Designing an antibody against Sm-like protein LSM6A

The target is Sm-like protein LSM6A from seed plants: MSGVEEKVSGTTKTPADFLKSIRGRPVVVKLNSGVDYRGTLTCLDGYMNIAMEQTEEYVNGQLKNKYGDAFIRGNNVLYISTVNMTVADGA

The starting antibody Fv is: VH: EVQLVESGGALVQPGRSLRLSCAASGFTFSDSRMHWVRQAPGKGLEWVSGINQDGGGTGYADSVKGRFTISRDNAKNSLYLQVNSLRAEDTALYYCVKEPGTYLRGPHGGIVEFYWGQGTLVTVSS VL: DIVMTQFPLSLPVTPGEPASISCRSSQSLQFSSRISLLDWYLQKPGQSPQLLIYLASNRVSGVPDRFSGSGSGTDFTLKISRVEAEDVGVYYCMQFSKHYTFGQGTRLEIK

The two are predicted to dock like this:
């Protein structure tokens, strides 16, 4: 179980600059439906359309499925955050 | 299971208007982007219009811009298409279509949940 | 709009023989190096369209493995290794990079 460490913030010059800076990194993509997809971000555009690799589906913190490549329409995305894959929060 | 049931198609004269409806069930309607696709008798498929989950983002084919309006009511699980200033070339079977939210590639195939209704027929004849 | 062009438009095939359908887009459909925003549909007589292949090369669960998709960028191909009677219908490619655009359709018939 890995947690979400941080949501996108204004720590870069623009939101688009931040989104470009996370390409190739492990991310969590939270959908409006509540499902999380975790994997390596390979492509992201200005409409929040997302390509990922080594993608895992999590529902209510539980791993439900493993996939390879994934494409996610940006209109389904609630947020993207970086992942601390090794940290448990200590609930 | 997912069901999409279209209604409102009719035989009408050119220049008239209709409102097409699609009743959705078997999924969380507000989580899905929805579309209208039409098929003239004996002809191919033509995308008409699409709408985002909250109704805020819409798109239209050039052939219908300014005449057709897509809308949705998430409380009623319903998709609508207002079709105005109808022309003979608008004669078609109109399908309601549910778009998948994600496209997932797996080693054993994937589940990509496009769903199509049975369509409602609009005939424009003078 | 992105124009989708299919070849051939009519495809008579002897049962058991292979079939190949080409689809060309007026613009690249690549979203990433591994993802093309192109789907293939089959519409059997009297039925609504059904998805066969998504993202150019991936079979929907339950689609027979005699169907395969390939290609990237602007050029895509759907192949049927051995045509069966149940494969009769009209095949459409569809791009979803900008709205949706369908090809004209390829009518596959048993001769």
């Amino acid at each position: 179980m890995s947690g979400v460490e941080e949501k996108v913030s204004g720590t870069t010059k623009t939101p688009a600059d931040f989104l470009k800076s996370i390409r190739g990194r492990p991310v969590v993509v939270k959908l409006n439906s509540g499902v999380d997809y975790r994997g390596t971000l390979t492509c992201l555009d200005g409409y929040m359309n997302i390509a990922m690799e080594q993608t895992e589906e999590y529902v209510n913190g539980q791993l439900k499925n493993k996939y390879g490549d994934a494409f996610i329409r940006g209109n389904n995305v609630l947020y993207i955050s970086t992942v601390n894959m090794t940290v448990a929060d200590g609930a | 299971e997912v069901q999409l049931v279209e209604s409102g198609g009719a035989l009408v004269q050119p220049g008239r208007s209709l409102r097409l409806s699609c009743a959705a069930s078997g999924f969380t309607f507000s989580d899905s982007r929805m579309h209208w696709v039409r098929q003239a008798p004996g002809k191919g498929l033509e995308w008409v219009s699409g709408i985002n989950q909250d109704g805020g983002g819409t798109g239209y084919a050039d052939s219908v811009k300014g005449r057709f309006t897509i809308s949705r009511d998430n409380a009623k699980n319903s998709l609508y298409l207002q079709v105005n200033s109808l022309r003979a070339e608008d004669t078609a079977l109109y399908y309601c279509v549910k778009e998948p939210g994600t496209y997932l590639r797996g080693p054993h195939g994937g589940i990509v949940e496009f769903y199509w209704g049975q369509g409602t027929l609009v005939t424009v004849s003078s | 709009d992105i124009v989708m062009t299919q070849f051939p438009l009519s495809l008579p095939v002897t049962p058991g023989e292979p079939a190949s359908i080409s689809c060309r887009s007026s613009q690249s459909l690549q979203f990433s190096s591994r993802i093309s925003l192109l789907d293939w549909y089959l519409q059997k007589p009297g039925q609504s369209p059904q998805l066969l292949i998504y993202l150019a090369s991936n079979r929907v669960s339950g689609v027979p493995d005699r169907f395969s998709g390939s290609g990237s960028g602007t050029d895509f191909t759907l192949k049927i290794s051995r045509v069966e009677a149940e494969d009769v219908g009209v095949y459409y490619c569809m791009q979803f990079s900008k709205h949706y655009t369908f090809g004209q359709g390829t009518r596959l018939e048993i001769k």

All structures and binding effects described here are computed, and none has been measured.

The first candidate carries H:D31Y and H:Y103P (H: and L: mark the heavy and light chains, each numbered sequentially; target residues have no prefix). H:D31 rests against S33, while H:Y103 lies against F71 and shares a backbone hydrogen bond with it. The candidate comes out far behind the start in the prediction, with no reliable binding pose. Proline lacks an amide hydrogen and restricts the backbone, so it may disrupt the pairing with F71.

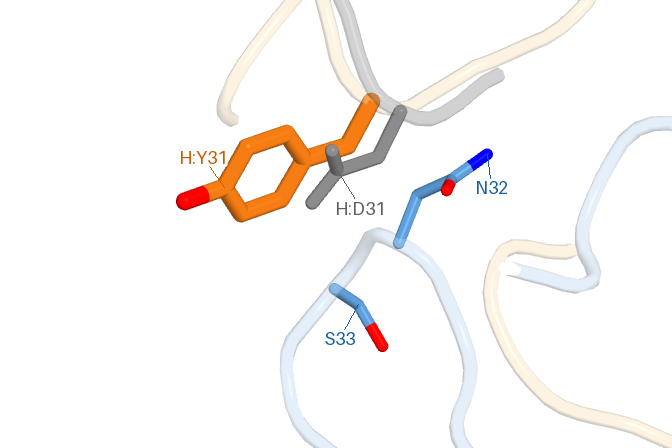
H:D31Y is overlaid on the earlier pose near N32 and S33, with the old side chain gray, the new one orange and target residues blue. In every panel, a dashed line is a polar contact in that particular model; only those that persist from model to model count as bonds in the text.

Again from the start, L:F31L is paired with L:S32R. L:F31 sits among C43, D45, N49, I50, A51 and F71, and L:S32 touches C43. The modelled interaction gets much weaker, and the antibody's placement becomes uncertain. Leucine may cover this patch less well than a ring, and arginine may crowd its edge.

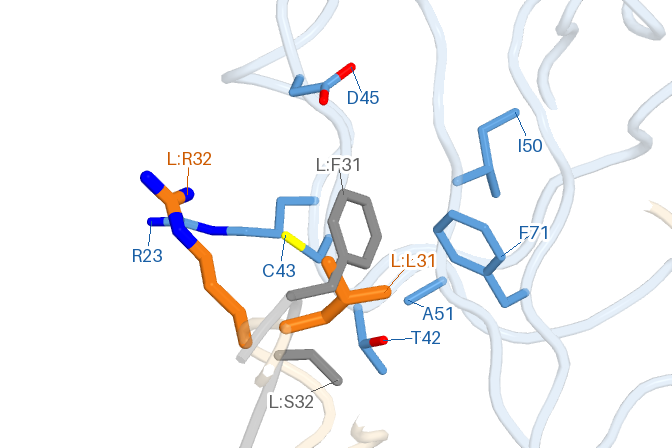
L:F31L and L:S32R are overlaid on the earlier pose near C43, D45, I50 and F71.

The next candidate combines H:Q53E, L:F31V and L:I35Y. H:Q53 hydrogen bonds to N75 and N76, while L:F31 and L:I35 both meet F71. Together the substitutions are predicted to weaken binding greatly. No dependable pose emerges, but shrinking one neighbour of F71 while enlarging another could spoil the fit around it.

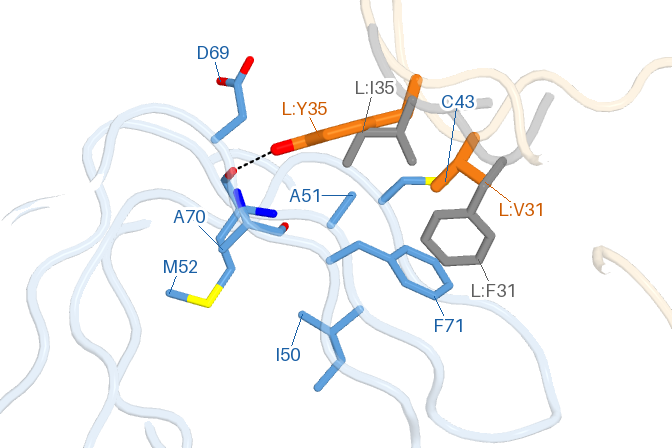
L:F31V and L:I35Y appear with C43, I50, A51, D69 and F71.

H:D31N and H:T102L alter the aspartate beside S33 and the threonine lying against Y37 and I72. This pair comes out far ahead in the prediction and becomes the best design so far. H:L102 keeps the threonine's partners, H:N31 only grazes N76, H:Q53 gains a hydrogen bond to the N75 backbone, and H:E99 settles against R73. Leucine plausibly suits the nonpolar Y37 and I72 better than threonine, though removing the aspartate's charge may also matter.

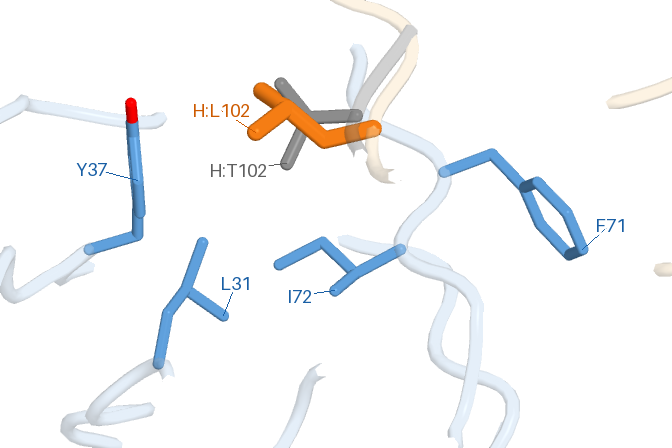
H:T102L is shown with L31, Y37, F71 and I72.

On this new background come H:R33K, L:S32G and L:Y100N. H:R33 contacts N75 and lies near the similarly charged R73, L:S32 brushes T42, C43 and A51, and L:Y100 just reaches R73. Predicted binding is about unchanged, and the substitutions are not kept. L:F31 adds contact with L44, while lysine loses N75 and still holds a positive charge near R73, so any repulsion probably persists.

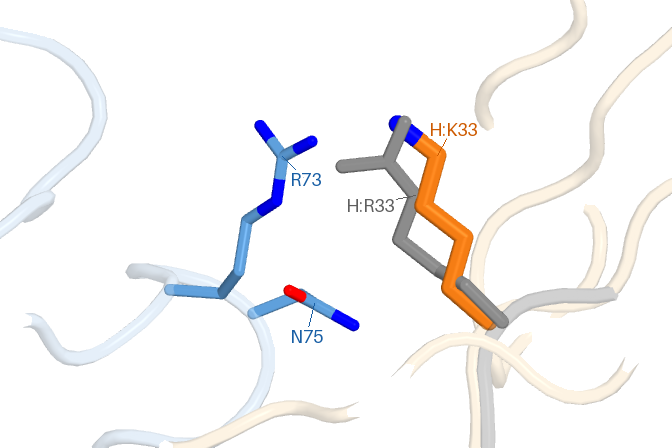
H:R33K is shown beside R73 and N75.

H:L102Q and H:Y103H change the leucine on Y37 and I72 and the tyrosine on F71. The modelled interaction gets far weaker than in the best design so far, and no trustworthy pose is found. Both replacements are more polar, which probably suits this hydrophobic surface poorly.

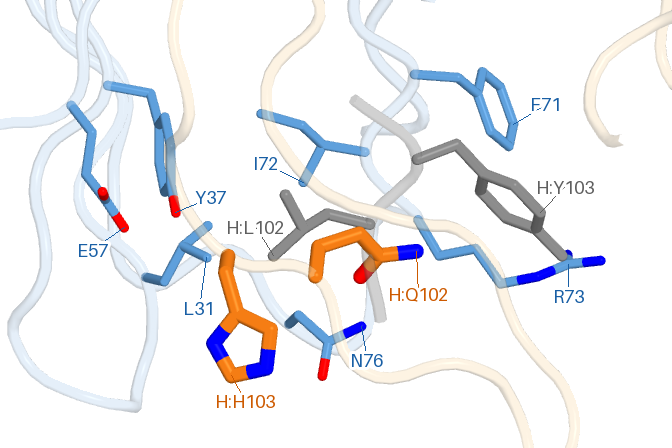
H:L102Q and H:Y103H are overlaid on the earlier pose near Y37, F71, I72 and R73.

The same loop, CDR-H3, next receives H:L102W, H:Y103I and H:L104W. The original residues lie along Y37, I72 and F71, with H:L104 also reaching Y67. In the prediction this candidate falls far behind, without a settled pose. The tryptophans may be too bulky for spaces that accommodate leucine, and the loss of the ring at H:103 could add to the cost.

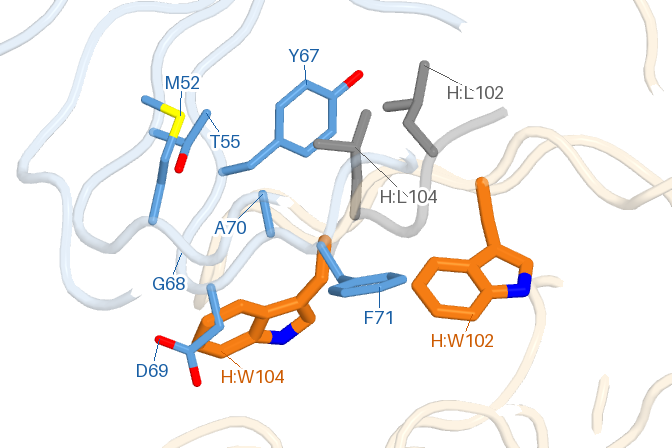
H:L104W and H:L102W are overlaid on the earlier pose near Y67, A70 and F71.

In the light chain, L:F31N replaces the ring spanning the patch from C43 to F71, and L:L55F enlarges another neighbour of F71. The pair is predicted to weaken binding sharply, and the new contacts cannot be assigned reliably. A small polar amide is probably a poor stand-in for a broad hydrophobic ring.

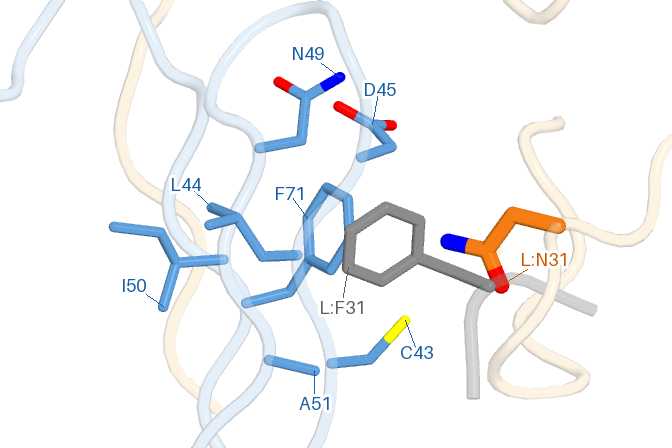
L:F31N is shown among C43, D45, N49, I50, A51 and F71.

Another candidate brings together H:R33I, H:P100E and H:F114D. H:R33 touches N75 with its charge close to R73, H:P100 grazes R73, and H:F114 has no lasting target contact. The modelled interaction gets stronger, making this the best design so far. H:I33 keeps the N75 contact, and neither new acid steadily touches the target. Elsewhere H:N31 meets S33, H:I111 meets Y67, L:F31 trades A51 for L44, and L:R34 loses its salt bridge to D69. Relief of charge repulsion near R73 is a likely reason for the gain, although the substitutions are not tested separately.

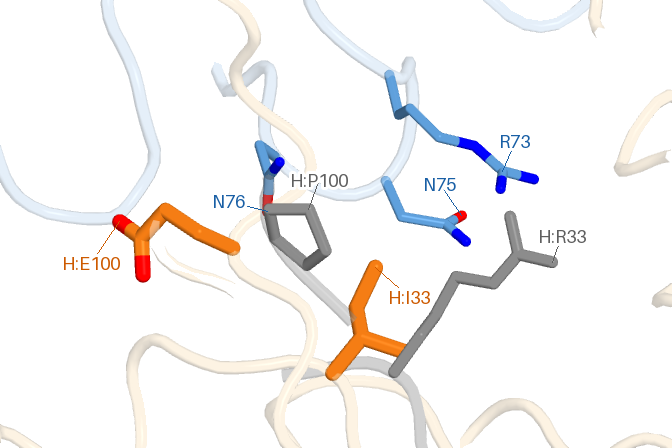
H:R33I and H:P100E appear with R73, N75 and N76.

Building on that design, H:N31T, H:L102F and H:I111Y alter the contacts with S33, with Y37 and I72, and with Y67, respectively. The result comes out far behind in the prediction. H:F102 keeps I72 but exchanges Y37 for the target's L31, while H:T31 and H:Y111 make only glancing contact. L:R34 regains its D69 salt bridge, but L:F96 and L:Y100 lose interactions with R73. The larger side chains may push the loop out of its preferred fit.

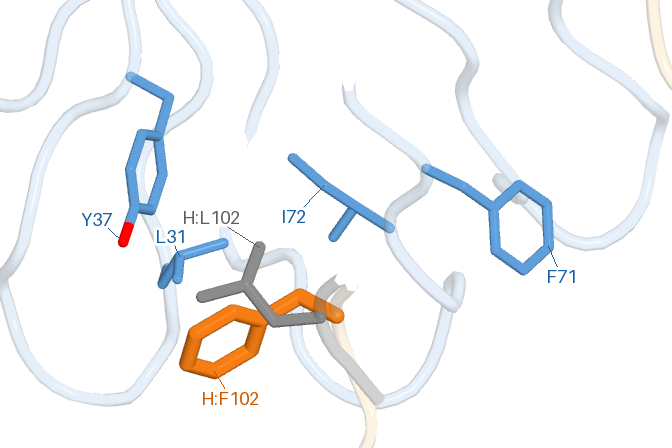
H:L102F is drawn with L31, Y37, F71 and I72.

Next come H:G101I and H:R105T. The glycine's backbone hydrogen bonds to R73 and N76, and the arginine pairs with the backbone of G68 and D69 while forming a salt bridge to D69. These substitutions are predicted to weaken binding greatly. The pose shifts: H:I101 touches L31 and N76 but loses the N76 hydrogen bond, and H:T105 retains only the backbone bond to D69. Crowding at H:101 and the missing charge at H:105 are both plausible causes.

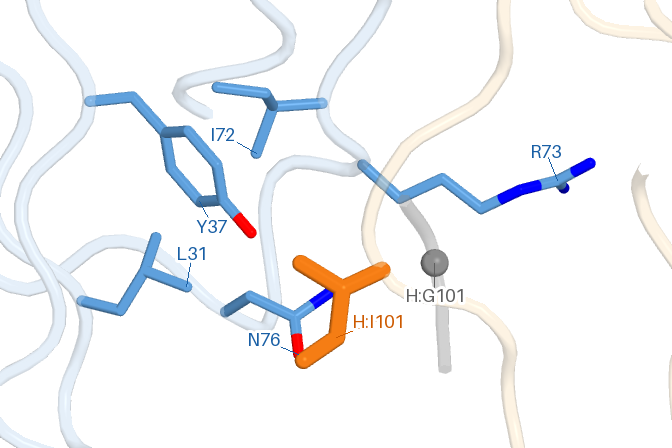
H:G101I is shown with L31, Y37, I72, R73 and N76.

H:L102I reshapes the side chain on Y37 and I72, while L:F31L replaces the ring touching C43, L44, D45, N49, I50 and F71. The modelled interaction gets much weaker. Isoleucine keeps the same partners, but L:L31 no longer reaches L44 or I50, and H:G101 loses its bond to N76. Reduced coverage at L:31 would fit the earlier candidates, though isoleucine may contribute too.

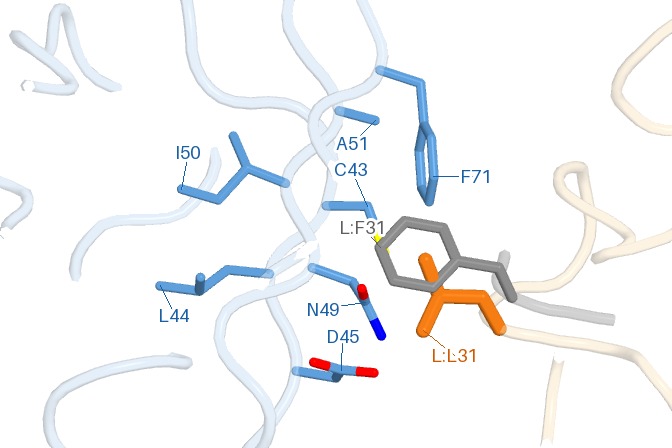
L:F31L appears among C43, L44, D45, N49, I50 and F71.

H:Y103R changes the tyrosine on F71, and L:V60A changes a residue with no persistent target contact. This candidate comes out behind in the prediction. Arginine preserves the backbone bond to F71 but not the packing, and among other rearrangements L:F96 loses contact with R73. The missing contact between aromatic rings is the likeliest explanation.

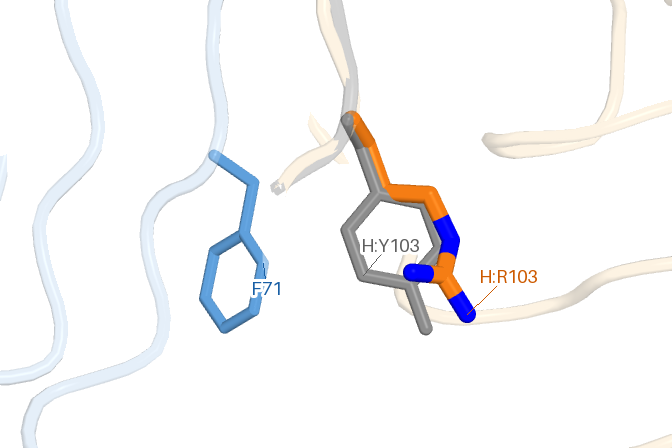
H:Y103R is shown beside F71.

The following candidate pairs H:L102V, at the contact with Y37 and I72, with L:F96Y, where phenylalanine lies against F71 and R73. It is predicted to strengthen binding and becomes the best design so far. Both new residues keep those partners, and L:Y96 makes a backbone hydrogen bond to R73, as phenylalanine does in the starting design. L:R34 recovers its D69 salt bridge and L:F31 regains A51, while H:I111 leaves Y67 and L:L55 leaves F71. Compact valine may let the loops settle better, but the tyrosine could equally be responsible.

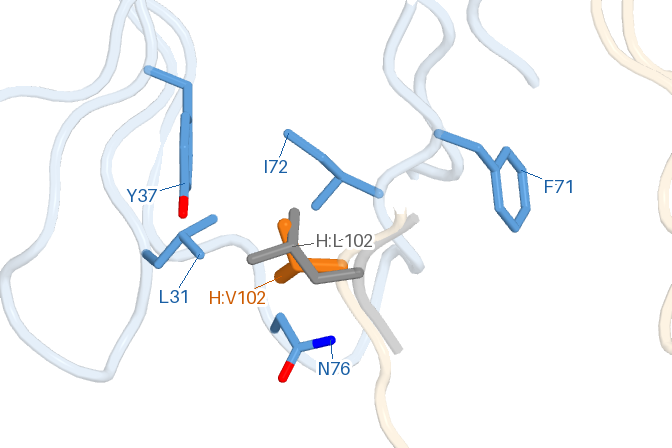
H:L102V is drawn with L31, Y37, F71, I72 and N76.

From there, H:E99Y and L:R34I replace charged residues: H:E99 forms a salt bridge with R73, and L:R34 does so with E53 and D69. The prediction puts this candidate far behind and offers no reliable pose. Neutral side chains cannot make these salt bridges, so lost charge pairing is the probable cause.

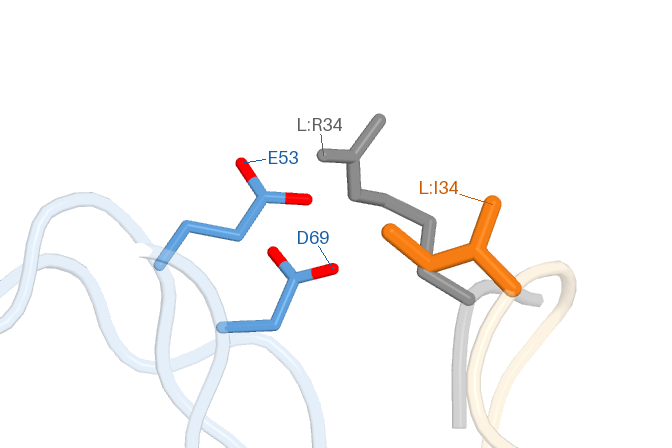
L:R34I is overlaid on the earlier pose near E53 and D69.

H:Y103E and L:S32G change the tyrosine on F71 and the serine that skims T42, C43 and A51. The modelled interaction gets far weaker. Glutamate keeps only the backbone bond to F71, and H:E99 loses its packing against R73. Since L:S32G also appears in the candidate with little predicted change, suspicion falls mainly on the acid placed beside a hydrophobic ring.

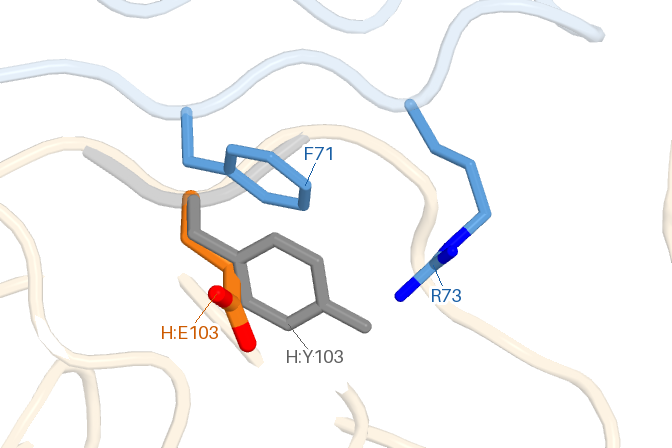
H:Y103E appears with F71 and R73.

H:Y103L and L:L37M both alter side chains that rest on F71. Together they are predicted to weaken binding by a wide margin. Methionine still touches F71, but leucine holds only the backbone bond, while H:G101 loses its bond to N76 and L:R34 its packing on D69. Hydrophobicity alone seems insufficient at H:103, where the tyrosine's shape and reach probably matter.

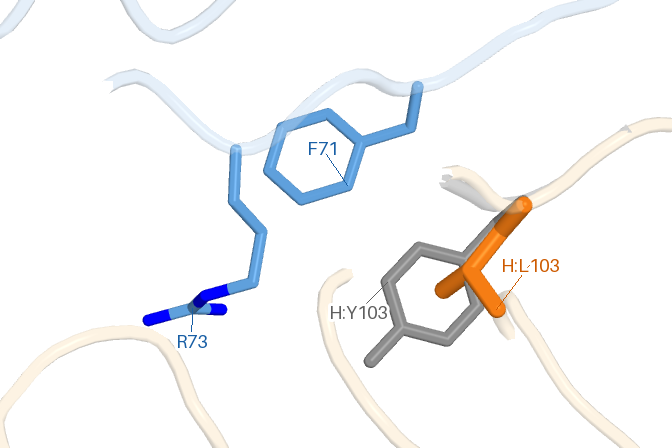
H:Y103L is shown with F71 and R73.

H:Q53P and H:G101H replace the glutamine that hydrogen bonds to N75 and N76 and the glycine whose backbone bonds to R73 and N76. This candidate comes out far behind in the prediction. Histidine still bonds to both partners and H:N52 gains a bond to N75, but proline hardly reaches the asparagines, and H:E99 loses packing against R73. The new contacts apparently cannot offset the lost glutamine bonds or possible crowding at H:101.

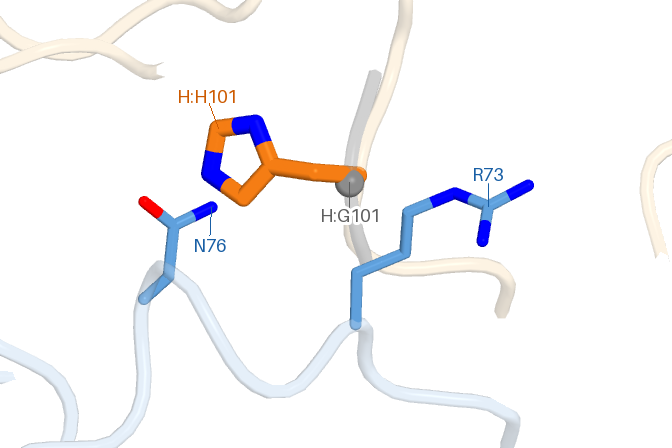
H:G101H is drawn beside R73 and N76.

The best design overall carries H:D31N, H:R33I, H:P100E, H:T102V, H:F114D and L:F96Y. It comes out far ahead of the start in the prediction, with a confidently modelled interface.

Its sequence is: VH: EVQLVESGGALVQPGRSLRLSCAASGFTFSNSIMHWVRQAPGKGLEWVSGINQDGGGTGYADSVKGRFTISRDNAKNSLYLQVNSLRAEDTALYYCVKEEGVYLRGPHGGIVEDYWGQGTLVTVSS VL: DIVMTQFPLSLPVTPGEPASISCRSSQSLQFSSRISLLDWYLQKPGQSPQLLIYLASNRVSGVPDRFSGSGSGTDFTLKISRVEAEDVGVYYCMQYSKHYTFGQGTRLEIK

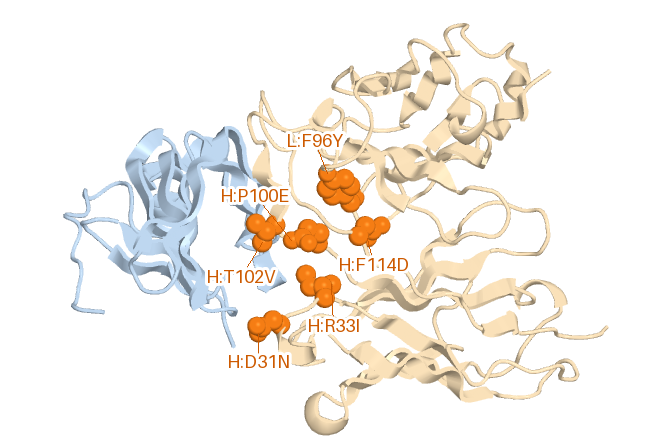
The final complex shows the target in pale blue and the binder in pale orange, with side chains that differ from the start as orange spheres.

The predictions favor a binder whose CDR-H3 backbone pairs with the target at G68, D69, F71 and R73, and whose side chains surround F71. Tyrosine at H:103 and phenylalanine at L:31 appear central, since every candidate replacing either falls behind, although always alongside other substitutions. L:I35, L:L37 and an aromatic residue at L:96 complete this hydrophobic cluster. Against Y37, the preference is for modest aliphatic side chains: valine or leucine at H:102 and leucine at H:104.

Around that core, the predictions favor matched charges and hydrogen bonds: H:E99 facing R73, L:R34 facing E53 and D69, H:R105 facing D69, and H:Q53 bonding to N75 and N76. They also lean toward glycine at H:101 and an uncharged residue at H:33, near R73. They argue against bulky side chains at H:101 and H:102, proline in the paired backbone, smaller or more polar replacements for the rings on F71, and removal of the salt-bridging side chains.